User: What chemical problem does this site on YtrA, an HTH-type transcriptional repressor from Spirochaetota, pose for a minibinder?

Advisor: The site is mostly helical, with small nonpolar patches set among arginines, amides and an aspartate. A binder has to cover the nonpolar parts while giving the polar groups partners to replace the water they lose. All structures and binding effects discussed here are computed, and none is measured.

User: The target sequence is: MQFNTLSPIYLQIAQYMHDLILNRVWNDGERIPSVRDMAMELEVNPNTVIRTYALLQDEGTLENQRGIGYFTAKDARSLVLKQRRERFFKKEVPALLSTMETLGLTMEDLQKYAEHSRQEGDDHEDKSQEE

The starting binder, 94 residues long, is: GLSAEERAKAYEDVTPEYENYKAETIINIIEQYADLFGLGAEEFKDYDFTKLSREELIAIAAFIMTVNADDDDGYFSPEAAEKVKNKIREVISQ

Predicted structure:
């Protein structure tokens, strides 16, 4: 995993773990690495992982079973998906619409871009397989 | 180590975050540090941290965060570990 300098490392790890849950790399109710093992895998200070696990546990995404380890919650994916959708519509969409207004862009422009990007994605997948 | 002034500042920086957490989360923070330090799970293994007030739990967790860690692969030094154990003993024995 590569970290940037734009945000605290523990928040970047939280985002990474949310992505593992959303993409079903970790399923709901699944045991996840210990603090020590995660710190070794990510090459970060265990204190950073403790802070990350505490954040996710307090939001309800992780659960701790004492003497056994940490697990994703039984509703972890639905919780993370709901949080991501709420942030998207509450913060990202208004920011996008504001930027579009400044740039003079319309929803039609976005639609044309989305249709173009879908076509390029199909072509790129075929080209990647040829390598 | 940190000076008394630097520790007080670090404590003030982390305490607002912990005040938003459930007590269960704070207990798990303390237990994870105890495991990492090799504090001897034996000494504290039967202690019921749910008996402590939120303020006592935060005091332990915030103190742990202020202790200098020897970053040999992210483990605390034996000296740091002993300081943490002494803090837990102090709070428990009140």
């Amino acid at each position: 995993m590569q970290f940037n300098t734009l945000s605290p490392i523990y928040l970047q790890i939280a985002q990474y773990m949310h992505d593992l849950i959303l993409n079903r790399v970790w399923n709901d109710g699944e045991r996840i690495p210990s603090v020590r093992d995660m710190a070794m895998e990510l090459e970060v200070n265990p204190n950073t992982v403790i802070r990350t696990y505490a954040l996710l546990q307090d939001e309800g995404t992780l659960e701790n079973q004492r003497g056994i380890g940490y697990f994703t919650a039984k509703d972890a994916r639905s919780l993370v998906l709901k949080q991501r959708r709420e942030r998207f519509f509450k913060k990202e969409v208004p920011a996008l619409l504001s930027t579009m207004e400044t740039l003079g862009l319309t929803m039609e422009d976005l639609q044309k871009y989305a249709e173009h990007s879908r076509q390029e994605g199909d072509d790129h997948e075929d080209k990647s397989q040829e390598e | 180590g940190l000076s008394a002034e630097e520790r007080a500042k670090a404590y003030e920086d982390v305490t607002p975050e912990y005040e938003n957490y459930k007590a269960e989360t704070i207990i798990n923070i303390i237990e994870q540090y105890a495991d990492l330090f090799g504090l001897g799970a034996e000494e504290f293994k039967d202690y019921d941290f749910t008996k402590l007030s939120r303020e006592e739990l935060i005091a332990i967790a915030a103190f742990i965060m202020t202790v200098n860690a020897d970053d040999d692969d992210g483990y605390f030094s034996p000296e740091a570990a002993e300081k943490v154990k002494n803090k837990i003993r102090e709070v428990i024995s009140q």

How do they meet?

Advisor: The binder's third helix makes most of the contacts, lying across target Ile50 and Ala54 and reaching Arg36, Asn47, Gln57 and Asp58. Binder Glu17 and Glu31 form salt bridges with target Arg51 and Arg66, respectively.

User: Binder Gln32, in the third helix, rests against target Val35, Ile50 and Tyr70. What does Q32W do?

Advisor: It is predicted to be tolerated, with no clear gain, so the starting design stays. The tryptophan meets target Ile50, Tyr53, Ala54 and Tyr70, and hydrogen bonds to Tyr70. It leaves Val35, however, and binder Asn28 and Ile29 lose packing against target Asn64 and Ile50. The gains and losses may cancel.

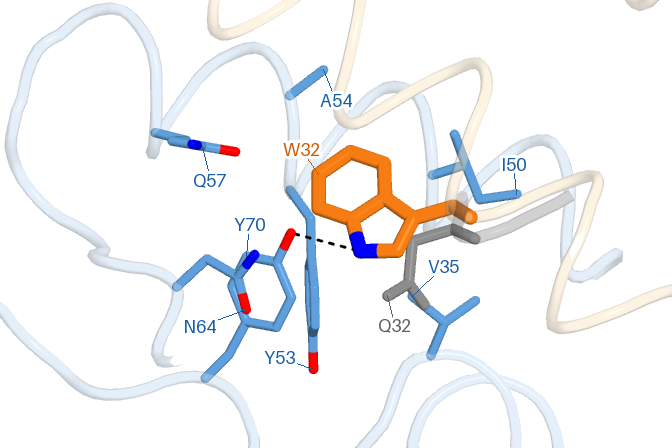
Q32W is shown with target Val35, Ile50, Tyr53, Ala54 and Tyr70, with the old side chain gray, the new one orange and target residues blue. Throughout, dashed lines are the polar contacts of just the one model drawn; some don't hold up in repeat predictions, and the text doesn't count them.

User: Binder Lys22, in a loop, lies against target Asp58 and hydrogen bonds to it through the backbone. How does K22M fare?

Advisor: It brings a large predicted loss, and the binder can no longer be placed reliably. Methionine keeps the backbone and much of the length, so the missing positive charge beside the aspartate is a plausible cause.

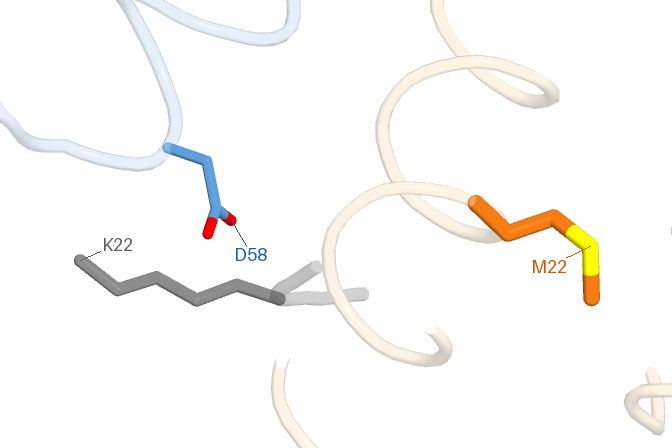
K22M is shown near target Asp58, with the variant laid onto the earlier design's pose.

User: What about E17K+E24Q+I27R? Binder Glu17, in the second helix, pairs with target Arg51, while Glu24 and Ile27 in the third only graze Gln57 and Arg66.

Advisor: Computed binding goes down, and the pose becomes uncertain. Lysine at 17 and arginine at 27 would each bring positive charge near a target arginine. Repulsion is a reasonable guess, but the changes cannot be judged separately.

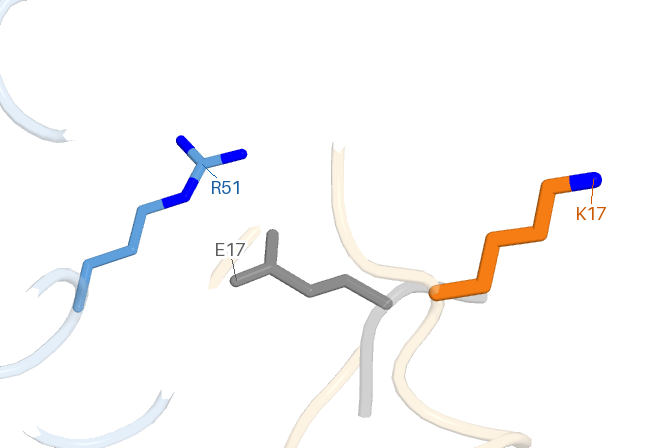
E17K is shown with target Arg51.

User: Binder Asn28, in the third helix, hydrogen bonds to target Gln57 and Asn64. Ala69 in the fourth helix and Phe76 in a loop brush target Asn47. What happens with N28R+A69I+F76L?

Advisor: The design comes out far behind in the prediction, with no dependable binding geometry. Arginine at 28 and isoleucine at 69 both add bulk close to the target, so crowding is possible, though this design cannot single out a cause.

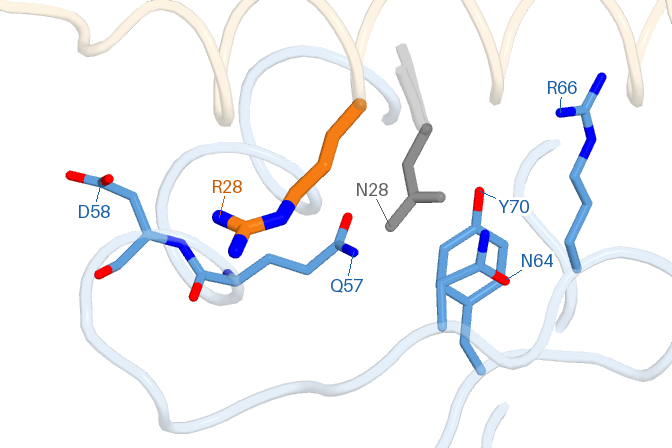
N28R is shown among target Gln57, Asp58, Asn64, Arg66 and Tyr70.

User: And F76L alone, replacing that ring at the edge of target Asn47?

Advisor: Computed binding stays about level, and the change is not kept. Leucine makes no lasting contact, so the ring seems dispensable here. That points to N28R, A69I or the combination as the source of the previous loss.

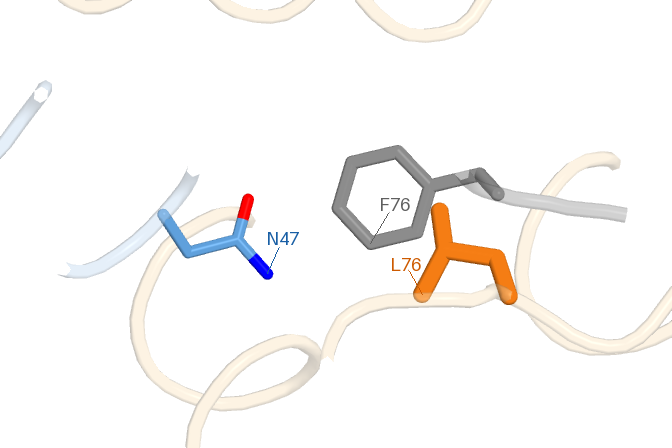
F76L is shown near target Asn47.

User: What does Q32V do to the glutamine's site among target Val35, Ile50 and Tyr70?

Advisor: It is predicted to be tolerated, and the starting design remains the best so far. Valine reaches the same residues, while binder Tyr75 picks up target Asn45 and Pro46. The glutamine's amide appears unnecessary in this largely nonpolar spot.

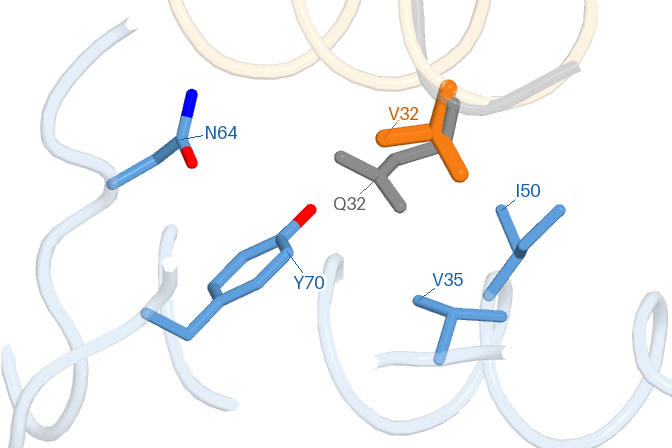
Q32V is shown with target Val35, Ile50, Asn64 and Tyr70.

User: Binder Leu36, also in the third helix, nestles against target Arg36, Pro46 and Ile50. What about L36R?

Advisor: The prediction puts it behind, and the binder's placement becomes unclear. A positive charge is probably ill suited to a nonpolar patch bordered by the target's own arginine.

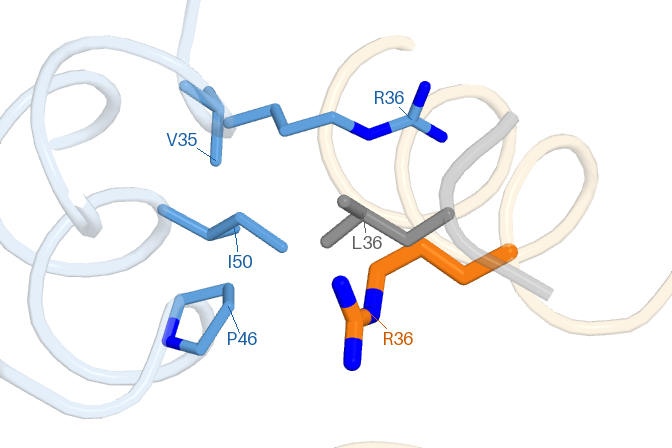
L36R is shown with target Val35, Arg36, Pro46 and Ile50.

User: N28G removes the binder side chain that hydrogen bonds to target Gln57 and Asn64. How does that turn out?

Advisor: It is predicted to be advantageous and becomes the best design so far. Glycine only skims target Gln57, Asn64 and Tyr70, but binder Lys45 gains a backbone hydrogen bond to Arg66, and binder Tyr75 settles against Pro46. Although glycine usually destabilizes a helix, the freed space may let the surfaces fit better. The asparagine's hydrogen bonds may have been worth little in competition with water.

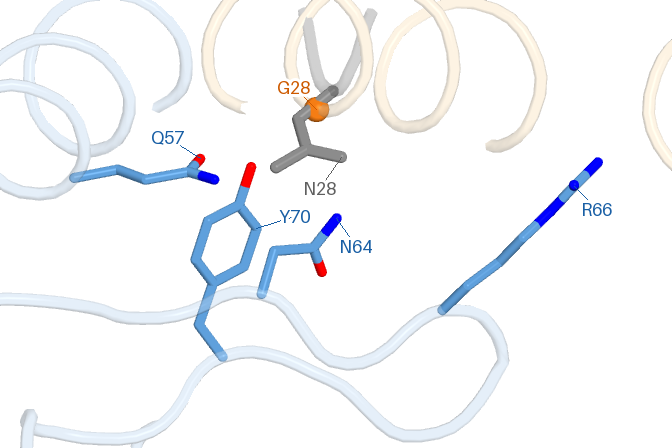
N28G is shown with target Gln57, Asn64, Arg66 and Tyr70.

User: In that design, binder loop residue Asp72 makes a backbone hydrogen bond to target Asn45. What does D72E do?

Advisor: The prediction shows no real difference, so the change is set aside. Glutamate has no persistent contact with the target, which suggests that the bond contributes little.

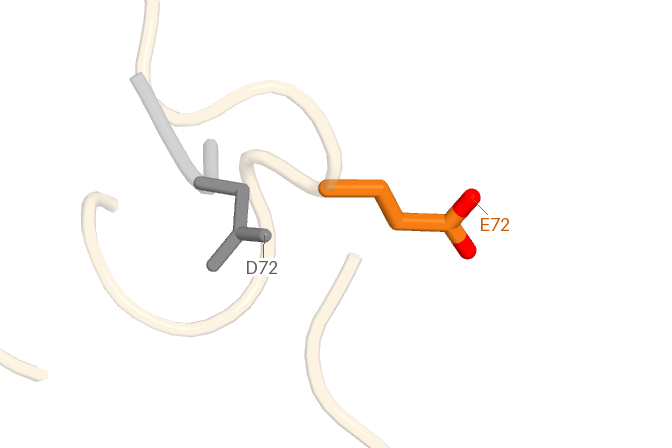
D72E is shown with the old binder laid onto the new pose and no target residue close enough to draw.

User: What of E17Q+D72H+D73E? Binder Glu17 has its salt bridge to target Arg51, and both loop aspartates make backbone hydrogen bonds to Asn45.

Advisor: Together they are predicted to be damaging. Gln17 hydrogen bonds to target Tyr10 and Arg51 but cannot form a salt bridge. His72 loses steady contact, Glu73 hardly reaches Asn45, and binder Tyr75 leaves Pro46. Both designs that remove the negative charge at 17 fall behind, which suggests it matters, although neither isolates it.

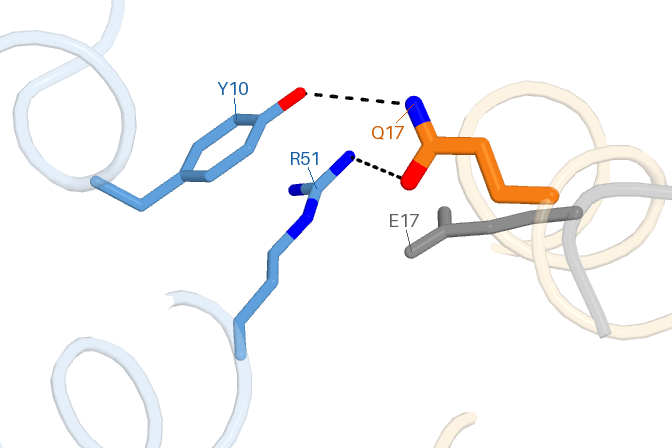
E17Q is shown with target Tyr10 and Arg51.

User: Binder Gln32 still sits against target Val35, Ile50 and Tyr70. How does Q32Y do?

Advisor: Computed binding goes down sharply, and no trustworthy pose emerges. Size alone cannot explain this, since the larger tryptophan is tolerated in the starting design. Tyrosine's shape or hydroxyl may fit poorly, or the fit may be tighter with Gly28 present. The contacts do not settle it.

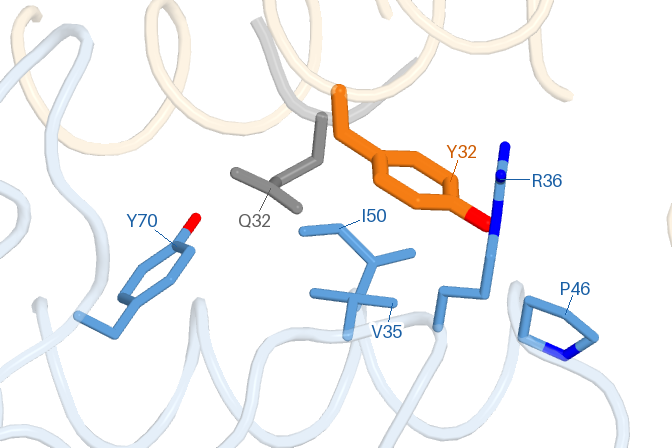
Q32Y is shown with target Val35, Arg36, Pro46, Ile50 and Tyr70.

User: Consider A10V+E24D+L36M. Binder Ala10, in the first helix, has no regular contact, Glu24 now makes a backbone hydrogen bond to target Gln57, and Leu36 meets Arg36, Pro46 and Ile50.

Advisor: This is a predicted gain, and all three changes are carried forward. Val10 stays clear of the target, Asp24 touches Gln57 only lightly, and binder Tyr75 loses Pro46. Met36 keeps leucine's partners and adds a backbone hydrogen bond to target Arg36. A flexible, uncharged side chain may suit that patch, but the credit belongs to the set.

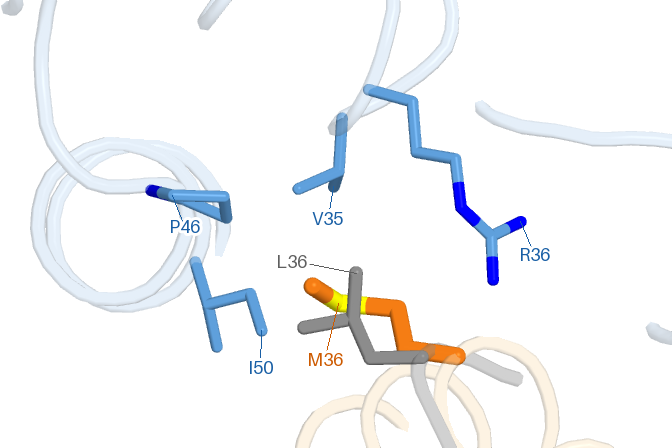
L36M is shown with target Val35, Arg36, Pro46 and Ile50.

User: What about Y21F+Y33L+F44Q? Binder Tyr21, in a loop, covers target Ala54 and Asp58. Tyr33, in the third helix, rests on Ile50 and Asn47 and hydrogen bonds to the latter. Phe44, in a loop, makes a backbone hydrogen bond to Arg66.

Advisor: The combination is predicted to be severely damaging. Phe21 keeps its partners and adds target Leu55, and Gln44 retains the backbone bond. Leu33 still reaches Ile50 but loses Asn47. That is the most visible loss, though removing the ring at 44 could also disturb the binder's own packing.

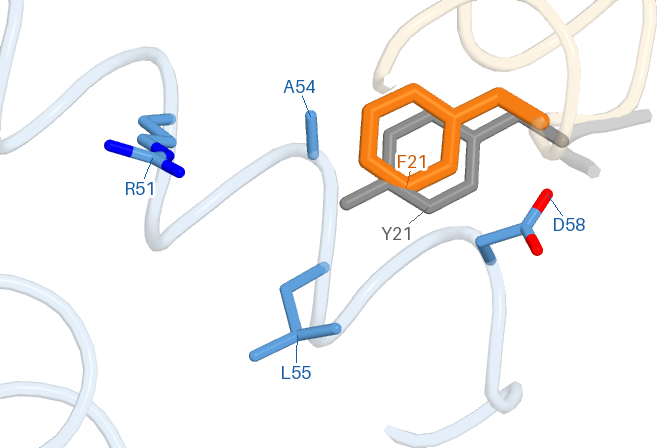
Y21F is shown with target Arg51, Ala54, Leu55 and Asp58.

User: Binder Glu42 lies in a loop and makes no consistent contact with the target. What does E42G do?

Advisor: It comes out about even in the prediction and is not adopted. Glycine also stays out of contact, so this side chain probably matters little to the interface.

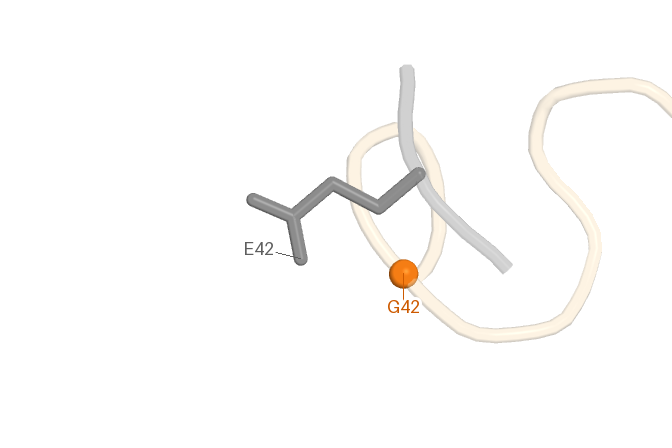
E42G is shown with no target residue close enough to draw.

User: And A34L+G40L+I58L? These binder positions are in the third helix, a loop and the fourth helix, and none has a stable target contact.

Advisor: Computed binding goes up, making this the best design so far. Leu40 just brushes target Arg66, while Leu34 and Leu58 remain out of contact. The contacts do little to explain the gain. The leucines may improve the binder's internal packing, with their individual shares unknown.

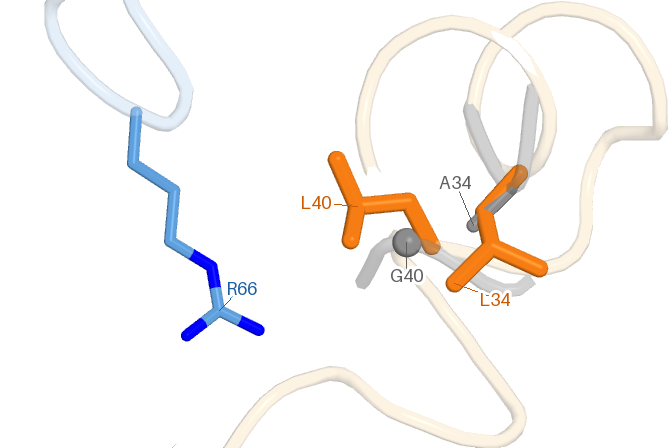
G40L and A34L are shown with target Arg66.

User: How does Y33R+F44L+N68I fare? Binder Tyr33 hydrogen bonds to target Asn47 and leans on Ile50, Phe44 has its backbone bond to Arg66, and Asn68 in the fourth helix also hydrogen bonds to Asn47.

Advisor: The result is a large predicted loss. Arg33 keeps both kinds of contact, but Leu44 only grazes Arg66, and Ile68 touches Asn47 without a hydrogen bond. Binder Asp35 gains a salt bridge and a backbone bond to target Arg36, without rescuing the design. Both designs that replace Tyr33 and Phe44 together fall far behind, so one or both rings may be important.

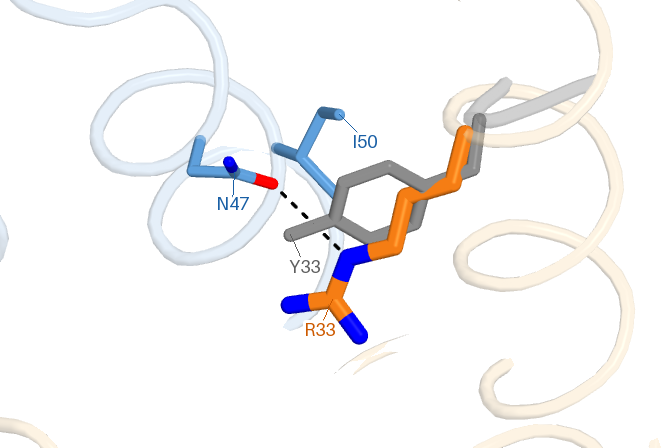
Y33R is shown with target Asn47 and Ile50.

User: Binder Phe37, in the third helix, has no sustained contact with the target. What does F37Y do?

Advisor: It comes out ahead in the prediction and is kept. Tyr37 makes no steady contact either, but binder Thr15 and Tyr18 now lie against target Arg51. The effect appears indirect, perhaps a shift in how the binder's helices sit together.

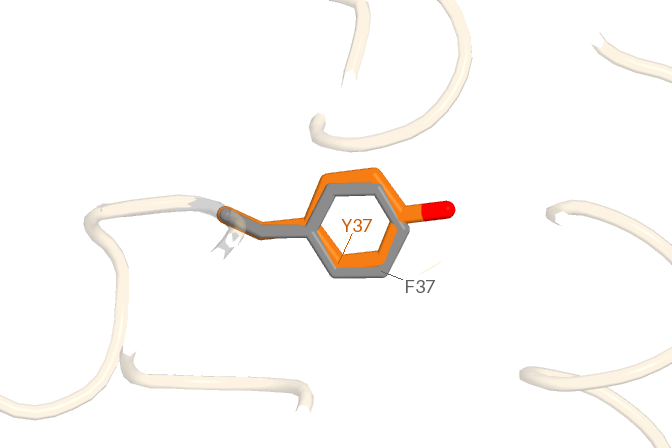
F37Y is shown with no target residue close enough to draw.

User: Which design is best overall?

Advisor: The one carrying A10V+E24D+N28G+A34L+L36M+F37Y+G40L+I58L comes out far ahead of the start in the prediction, with a confidently modelled interface.

Its sequence is: GLSAEERAKVYEDVTPEYENYKADTIIGIIEQYLDMYGLLAEEFKDYDFTKLSREELLAIAAFIMTVNADDDDGYFSPEAAEKVKNKIREVISQ

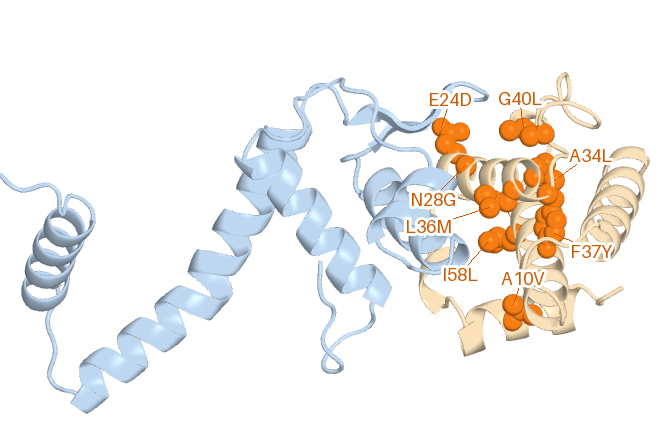
The final complex is shown with the target pale blue, the binder pale orange and the side chains that differ from the start as orange spheres.

User: What does this target want from a binder?

Advisor: The predictions favor complementary charges around a nonpolar center. Binder Glu17 and Glu31 pair with target Arg51 and Arg66, and Lys22 sits by Asp58. Of these, only the lysine is changed on its own, at a heavy predicted cost. Binder Tyr21, Thr25 and Ile29 cover target Ala54, Tyr33 and Asn68 hydrogen bond to Asn47, and the loop at Phe44 and Tyr47 offers backbone bonds to Arg66.

Along the third helix, they favor glycine over asparagine at 28 and an uncharged, nonpolar residue such as methionine at 36. Position 32, facing target Ile50 and Tyr70, accepts glutamine, valine or tryptophan in the starting design. Residues with little or no target contact also deserve attention, as Tyr37 and the added leucines suggest.

The predictions argue against methionine at 22, arginine at 36 and tyrosine at 32, at least alongside Gly28. Less certainly, because these changes come in groups, they also disfavor losing the acid at 17, placing arginine at 28 and replacing the rings at 33 and 44.